# Fitting a minibinder to Hcp

The surface this binder covers is a stretch of β-strands and neighbouring loops on Hcp, the type VI secretion system tube protein of a Terriglobia bacterium. The binder has 63 residues and three helices. Every structure and every effect on binding described here comes from computation, not experiment.

Target sequence: MATDYFLKLSGIKGEAQDAVYKDWIDIFSWSFGATQSGSGGHVGGGSGAGKVNMHDISVSKRTDTSSADLFLKCSNGKHYDEATIVSRKAGEKPLEFLKIKMQQVLVTSYQLGGSHGDDTPTESITLNFTKIFMDYQVQKPDGSGSPAGQMGWDVSANQKL

Starting binder: LAEGFVRRTRRQFRRELAILEASGDPEAQAFGREYRRAFRAFERGDMAEFQRIQFRLILWLLR

Computed backbone of the complex, before any changes:
């Protein structure tokens, strides 16, 4: 089962030709993580000692029409108002199984690279944010989605939304 | 996947695993075992399992 990944950045046109996500940015994949800060090792509680450490989201993509602005924003430290990542399973009934929305998004790194055999240059970026929201669904036997989890987090306030 | 993305993800996971696995807190050690499961999925290229485990770990932290 193929998975499609799309990224939307406020005010930016990408090259996606998808009927639903036209002009979004095609991306290869993304990675995200969070841990409890500090050597105190508080996990699952959060109330007494550490704060949750939300790592920047890492994105793998090909170079495209978004790349110049991504580099500029990384260089000058200016924000995008919002960013959205959609993960969609292909099939007769496509399912957007994970949506990630971020607010006040800063490009904290930009790395351009090519390899032997690549058709186009590839790049990786990291995205910092002040707020993050996720909506996760599982596919039912009939192919439709069923809610399986939601979260919202305010990084600066270290609290749920 | 871009090489920079792979190297960054690997470095981040190894750093966090070192902290979690060295902890004396049993809950941190339990979290670390799941964190290592996510890392193993990443290392074998199973991005769907990687992302599924990462989402569960995020929910763990926020309960």
């Amino acid at each position: 089962m193929a998975t499609d990944y799309f990224l939307k950045l406020s005010g930016i046109k990408g090259e996606a030709q998808d009927a639903v996500y036209k002009d979004w940015i095609d991306i290869f994949s993304w990675s995200f993580g969070a841990t409890q800060s500090g050597s105190g090792g508080h996990v699952g509680g959060g109330s007494g000692a550490g704060k949750v450490n939300m790592h920047d989201i890492s994105v793998s993509k090909r170079t495209d029409t978004s790349s110049a602005d991504l580099f500029l924003k990384c260089s000058n430290g200016k924000h995008y108002d919002e960013a959205t990542i959609v993960s969609r399973k292909a099939g007769e009934k496509p399912l957007e199984f994970l949506k990630i929305k971020m607010q006040q998004v800063l490009v904290t790194s930009y790395q351009l690279g090519g390899s032997h055999g690549d058709d186009t240059p590839t790049e990786s970026i990291t995205l910092n944010f002040t707020k993050i929201f996720m909506d996760y669904q599982v596919q039912k036997p009939d192919g439709s989605g069923s809610p399986a989890g939601q979260m919202g987090w305010d990084v600066s306030a270290n609290q749920k939304l | 996947l871009a090489e920079g993305f792979v190297r960054r993800t690997r470095r981040q996971f190894r750093r966090e695993l070192a902290i979690l696995e060295a902890s004396g807190d049993p809950e941190a050690q339990a979290f670390g075992r799941e964190y290592r499961r996510a890392f193993r999925a990443f290392e074998r290229g199973d991005m769907a399992e990687f992302q599924r485990i990462q989402f569960r770990l995020i929910l763990w932290l926020l309960r």

Each step makes substitutions in the parent, meaning the best binder so far, and is judged against it.

## Step 1: A2P and T9N

Would the A2P, T9N variant lose its grip on the target?

Prediction: No, its grip is expected to tighten, and it becomes the parent. In the binder's opening loop, Pro2 trades alanine's backbone hydrogen bond to target Ser60 for packing against target Phe28 and Thr122. In helix 1, Thr9 only grazes target Ser31, whereas Asn9 hydrogen-bonds to target Ser31 and Ser58. An amide suits these hydroxyls, but either substitution could supply the gain.

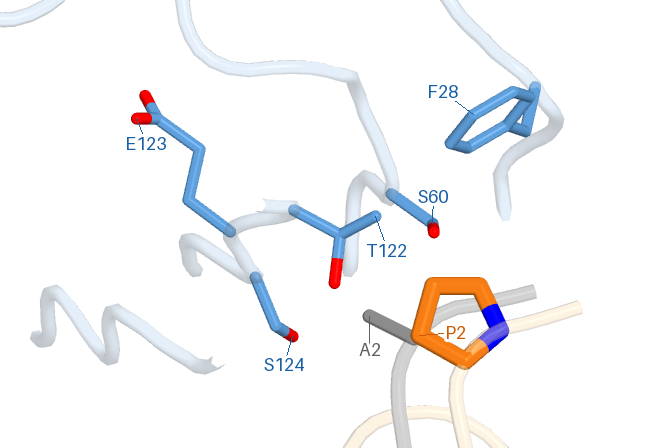
A2P near target Phe28, Ser60 and Thr122, with the old side chain gray, the new one orange and target residues blue. Throughout, dashed lines are the polar contacts of just the one model drawn; the text follows the consensus of the predictions, so the two can differ.

## Step 2: E16K

Does the E16K variant gain or lose affinity?

Prediction: It loses much of its computed affinity. Glu16, in binder helix 1, rests against target Thr35 and His55, and with lysine the binder cannot be placed reliably. The site may dislike the positive charge, the extra length or both.

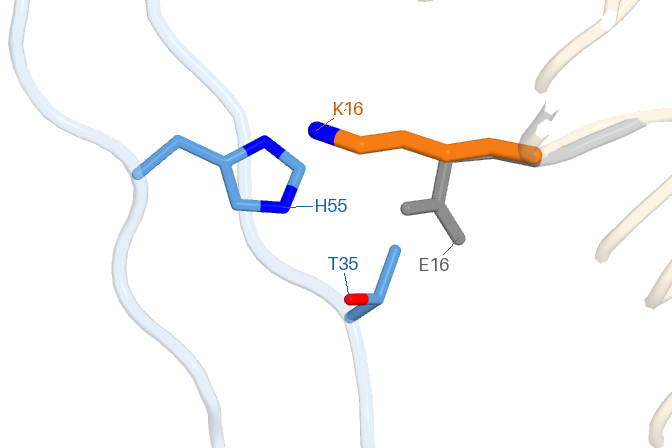
E16K overlaid on the parent's pose, beside target Thr35 and His55.

## Step 3: Q12L

Does the Q12L variant outperform the parent at binding?

Prediction: No, it is expected to fall far short. Gln12, in binder helix 1, packs against target His55 and hydrogen-bonds to it. Leucine's side chain cannot form that bond, which may be why the variant has no dependable pose.

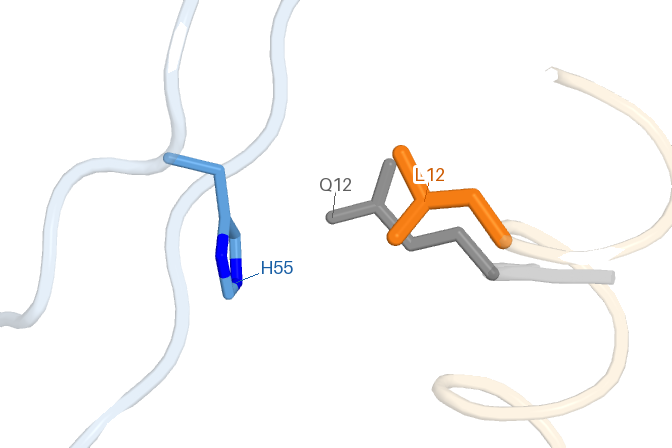
Q12L beside target His55.

## Step 4: E27M

What consequence does E27M have for binding?

Prediction: Essentially none in the model, so the parent stays. Glu27, in binder helix 2, lies against target Val43, which methionine only brushes. A more hydrophobic side chain seems to offer little when it makes so little contact.

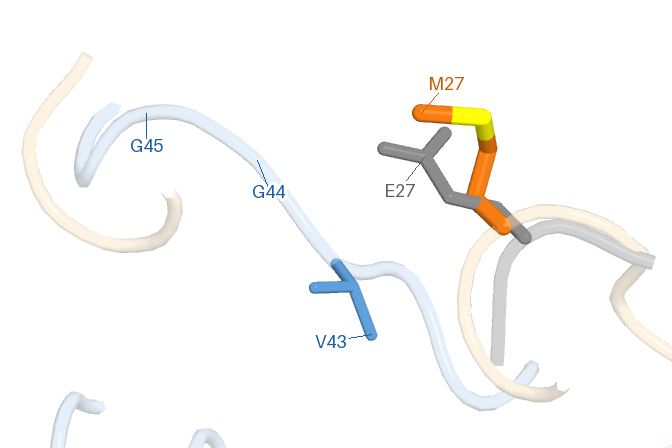
E27M near target Val43, Gly44 and Gly45.

## Step 5: E16D

If the E16D variant were made, would its grip loosen?

Prediction: No, its modelled grip tightens, and E16D is carried forward. Binder Asp16 keeps the packing against target Thr35 and His55 and adds a hydrogen bond to that histidine, while binder Gln12 loses its own. The shorter acid probably places its carboxylate better, which also fits the poor result with long, positive lysine.

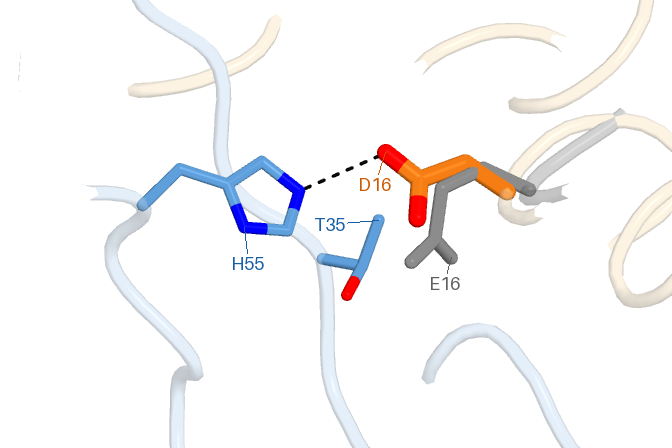
E16D beside target Thr35 and His55.

## Step 6: L1I and L59T

Is affinity gained or lost with L1I and L59T?

Prediction: Computed affinity drops sharply. At the binder's N-terminus, Leu1 leans on target Phe28, while Ile1 merely skims target Ser29. In helix 3, Leu59 covers target Met151, but Thr59 finds no lasting partner, and binder Leu62 loses that methionine too. Lost hydrophobic packing is a likely cause, at either site or both.

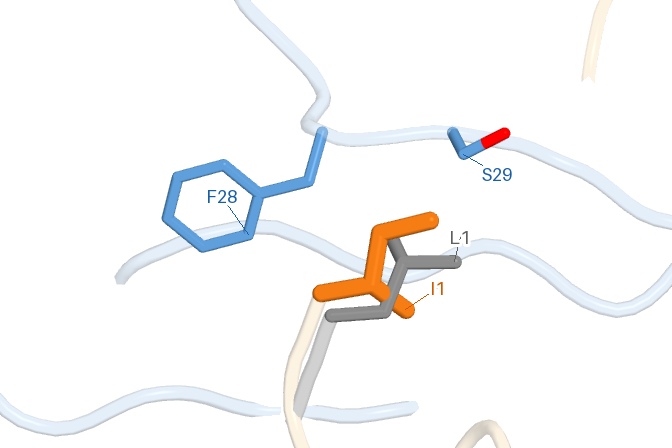
L1I near target Phe28 and Ser29.

## Step 7: S23I and Q51F

Does the S23I, Q51F variant bind better than the parent?

Prediction: No, it is expected to bind less well. Binder Ile23 reaches from a loop to target Gly41, where serine has no stable contact. In helix 3, Phe51 packs against target Tyr5, Trp30, Phe32, Phe97 and Leu98, but gives up glutamine's hydrogen bonds to target Tyr5, Ser29 and the Trp30 backbone. The added packing may not repay those bonds, though S23I could also contribute.

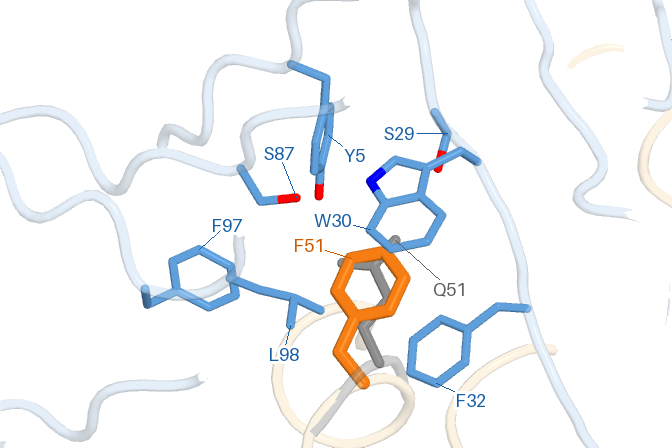
Q51F among target Tyr5, Ser29, Trp30, Phe32, Phe97 and Leu98.

## Step 8: F5H and I58V

What do F5H and I58V do to binding?

Prediction: Modelled binding becomes far weaker, with no trustworthy pose. Phe5, in binder helix 1, spans target Trp30, Ser31, Ser58, Val59 and Ser60, while Ile58, in helix 3, meets target Phe32 and Met134. Histidine is more polar and valine smaller, so each could erode a packed patch.

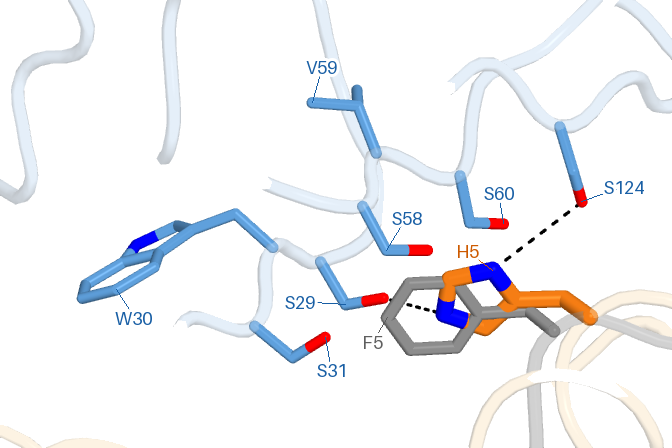
F5H near target Trp30, Ser31, Ser58, Val59 and Ser60.

## Step 9: L61T and R63Y

Would L61T with R63Y cost the binder some grip?

Prediction: Yes, its computed grip loosens greatly, and its placement becomes uncertain. Leu61, in binder helix 3, sits against target Ala34 and Thr35, whereas the binder's terminal Arg63 hardly reaches target Gly45 and Lys160. Short, polar threonine may forfeit leucine's packing, but its effect cannot be separated from tyrosine's.

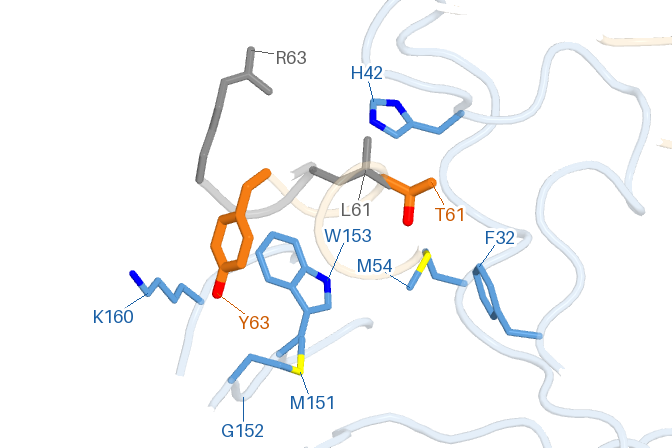
L61T and R63Y with target Phe32, His42, Met54, Met151, Trp153 and Lys160.

## Step 10: F13L

Does F13L raise or lower affinity for the target?

Prediction: Neither; computed affinity is about the same, and the parent is kept. Phe13, in binder helix 1, only grazes target Ser31 and Phe32. Leucine makes no consistent contact, while binder Glu27 settles against target Val43. The ring appears to add little to the interface.

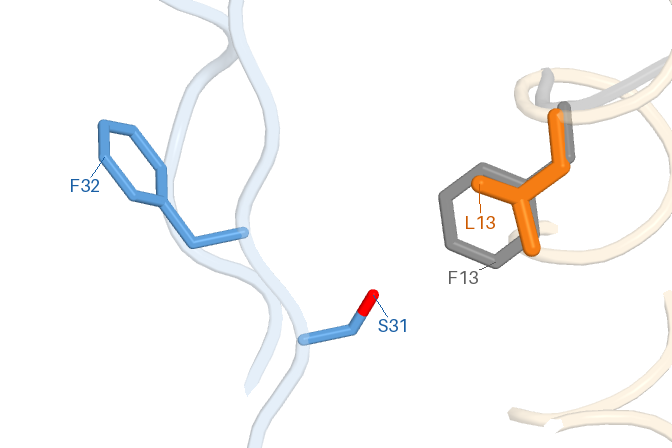
F13L near target Ser31 and Phe32.

## Step 11: F13Y and D16T

Does the F13Y, D16T variant outperform the parent?

Prediction: No, it is expected to bind far less well, and no reliable complex emerges. Threonine removes the binder carboxylate that hydrogen-bonds to target His55, while tyrosine adds a hydroxyl to a ring near target Ser31 and Phe32. Losing the acid is a plausible cause, but tolerance of leucine at position 13 does not establish tolerance of tyrosine.

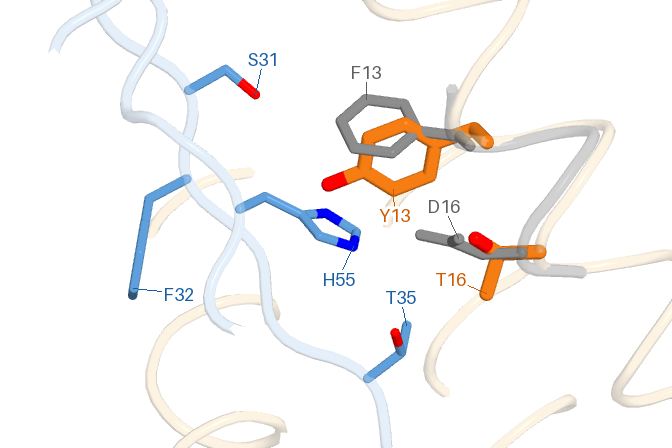
D16T and F13Y with target Ser31, Phe32, Thr35 and His55.

## Step 12: A48D

How does A48D affect binding?

Prediction: Modelled binding weakens. Ala48, in binder helix 3, lightly contacts target Thr3, Tyr5 and Phe97. Aspartate gains a hydrogen bond to that threonine, but binder Gln51 loses its packing against target Tyr5 and its bond to target Ser29. The new bond seems to come at the expense of more useful contacts nearby.

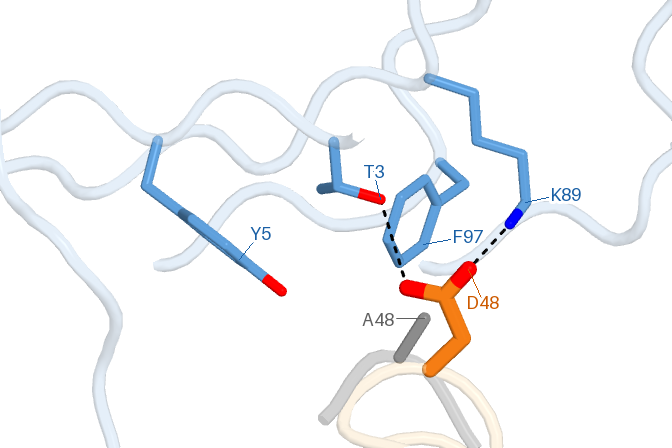
A48D near target Thr3, Tyr5, Lys89 and Phe97.

## Step 13: F55V and L61A

Would a binder carrying F55V and L61A lose grip?

Prediction: Yes, a large loss is expected. In binder helix 3, Phe55 covers target Leu98, Met134, Tyr136 and Gly149, of which valine reaches only Leu98 and Tyr136. Binder Ala61 exchanges leucine's packing against target Ala34 and Thr35 for a backbone hydrogen bond to target Gln36. Both side chains shrink, probably burying less surface despite some new contacts elsewhere.

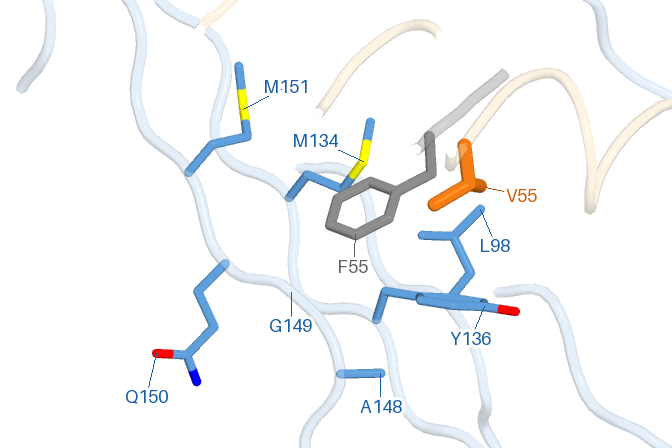
F55V near target Leu98, Met134, Tyr136 and Gly149.

## Step 14: F50M and R52E

Does the F50M, R52E variant gain or lose affinity?

Prediction: It gains computed affinity and becomes the parent. In binder helix 3, Met50 meets target Ser31 just as phenylalanine does. Binder Arg52 simply lies against target Tyr136, whereas Glu52 also hydrogen-bonds to it, contacts target Phe97 and forms a salt bridge with target Lys89. Charge pairing is the likeliest explanation, although R52E is not tested alone.

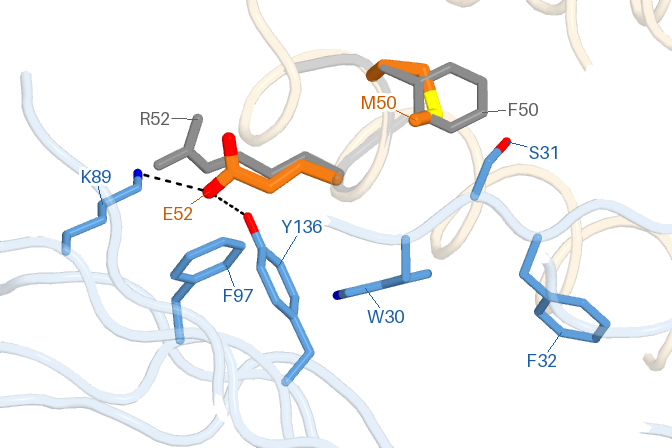
R52E and F50M with target Ser31, Lys89, Phe97 and Tyr136.

## Step 15: Q51R and F55W

Does the Q51R, F55W variant surpass the parent at binding?

Prediction: No, it falls far behind in the model and has no credible pose. Binder Gln51 bonds to target Tyr5, Ser29 and Trp30, and binder Phe55 fits against the patch around target Leu98 and Met134. Both replacements are larger and may crowd these sites, and arginine also adds a positive charge.

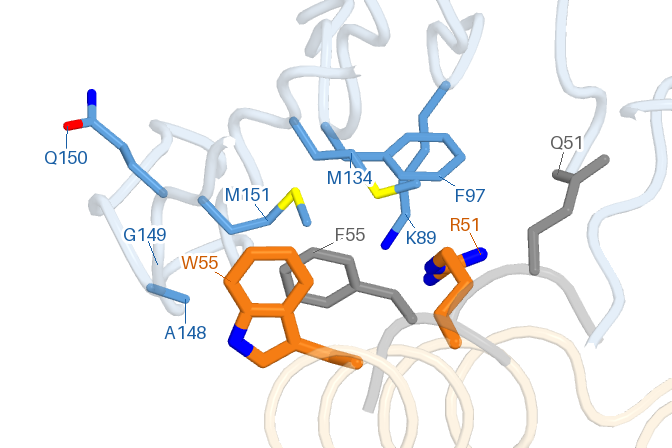
F55W and Q51R with target Lys89, Phe97, Met134 and Gly149.

## Step 16: N9T and L62D

What consequence do N9T and L62D have for binding?

Prediction: Computed binding becomes much weaker. Restoring binder Thr9 removes the hydrogen bonds to target Ser31 and Ser58. At the end of helix 3, Leu62 nestles among target Val52, Met54, Met151 and Trp153, a cluster that aspartate leaves for a salt bridge with target Lys160. That charge pair apparently cannot offset the combined losses.

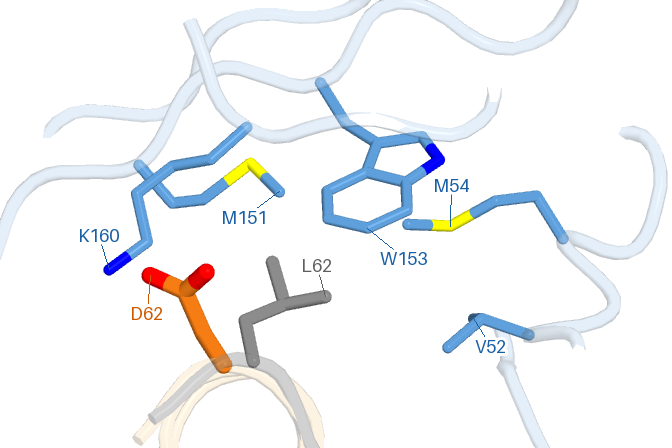
L62D with target Val52, Met54, Met151, Trp153 and Lys160.

## Step 17: F31V and Q51E

If F31V and Q51E were made, would the grip loosen?

Prediction: Yes, it is expected to loosen greatly, leaving the pose unresolved. Phe31, in binder helix 2, contacts target Val43, which a smaller side chain may miss. Binder Glu51 keeps glutamine's shape but swaps a hydrogen-bond donor for a charge near target Tyr5 and Trp30. Either change could be responsible.

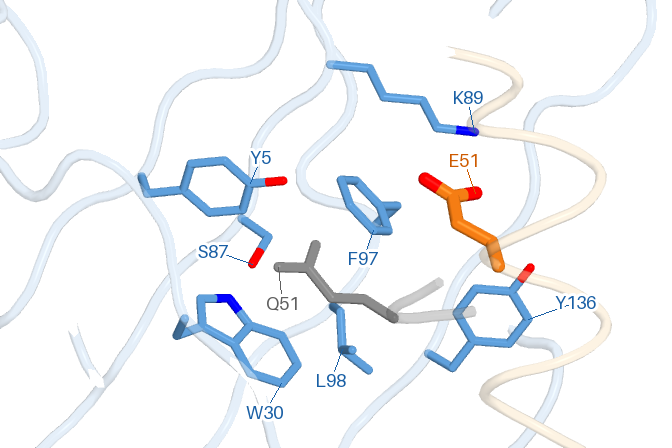
Q51E overlaid on the parent's pose, near target Tyr5, Trp30, Lys89 and Phe97.

## Step 18: L59F

Does L59F bring a gain or a loss of affinity?

Prediction: A loss is expected, so the parent stays. Binder Leu59 rests on target Met151, while phenylalanine only skims target Gln150. Hydrogen bonds from binder Asp25 to target His42 and from binder Glu52 to target Tyr136 also disappear. The ring may fit poorly and shift the binder, suggesting that shape matters here as well as hydrophobicity.

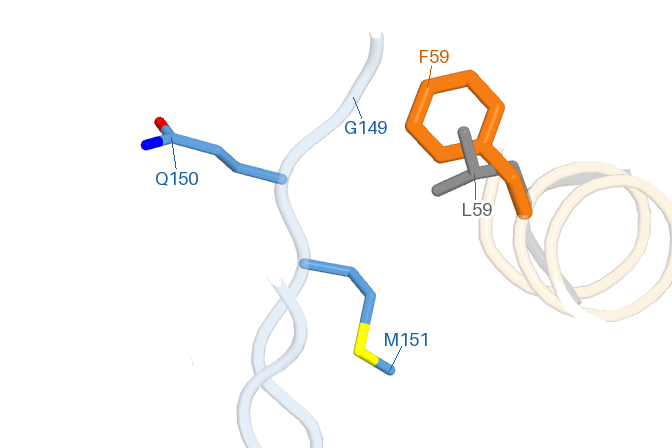
L59F near target Gly149, Gln150 and Met151.

## Which design comes out best?

The design from step 14 is the best, carrying A2P, T9N, E16D, F50M and R52E. Its predicted binding is far better than that of the starting design, and its interface is modelled with confidence.

Final binder: LPEGFVRRNRRQFRRDLAILEASGDPEAQAFGREYRRAFRAFERGDMAEMQEIQFRLILWLLR

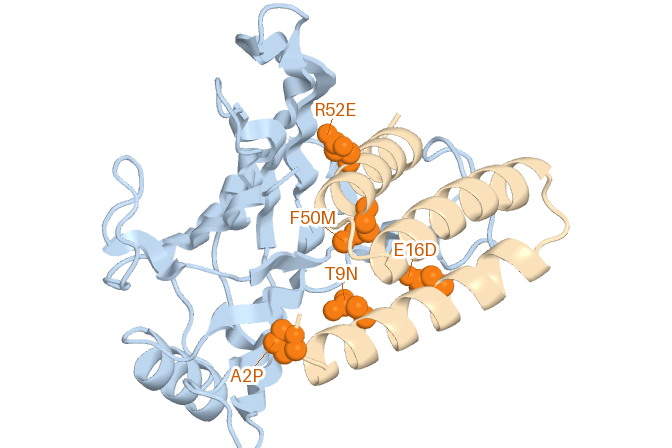
The final complex, with the target pale blue, the binder pale orange and side chains that differ from the start as orange spheres.

## What does this target want from a binder?

The predictions favor a well-fitted hydrophobic face on helix 3. Binder Phe55 covers target Leu98, Met134 and Tyr136, binder Ile58 meets target Phe32, and binder Leu59 meets target Met151. Binder Leu61 lies on target Ala34 and Thr35, and binder Leu62 fills the cluster around target Met54 and Trp153. Near the binder's N-terminus, Leu1 and Pro2 cover target Phe28, and the aromatic binder Phe5 lies across the strands by target Trp30.

They also favor precisely matched polar groups: a neutral amide at binder position 51 for target Tyr5, Ser29 and the Trp30 backbone, asparagine at 9 for target Ser31 and Ser58, glutamine at 12 and a short acid at 16 for target His55, and an acid at 52 for target Lys89. Single substitutions support the preferences at 12, 16, 48 and 59, while the rest are inferred from pairs and contacts. Binder positions 13 and 27 tolerate leucine and methionine, respectively.

The predictions argue against shrinking the hydrophobic anchors or making them polar, enlarging binder Leu59, replacing binder Gln51, and placing lysine at 16 or aspartate in place of the small Ala48. A new hydrogen bond or salt bridge should always be weighed against the contacts it displaces.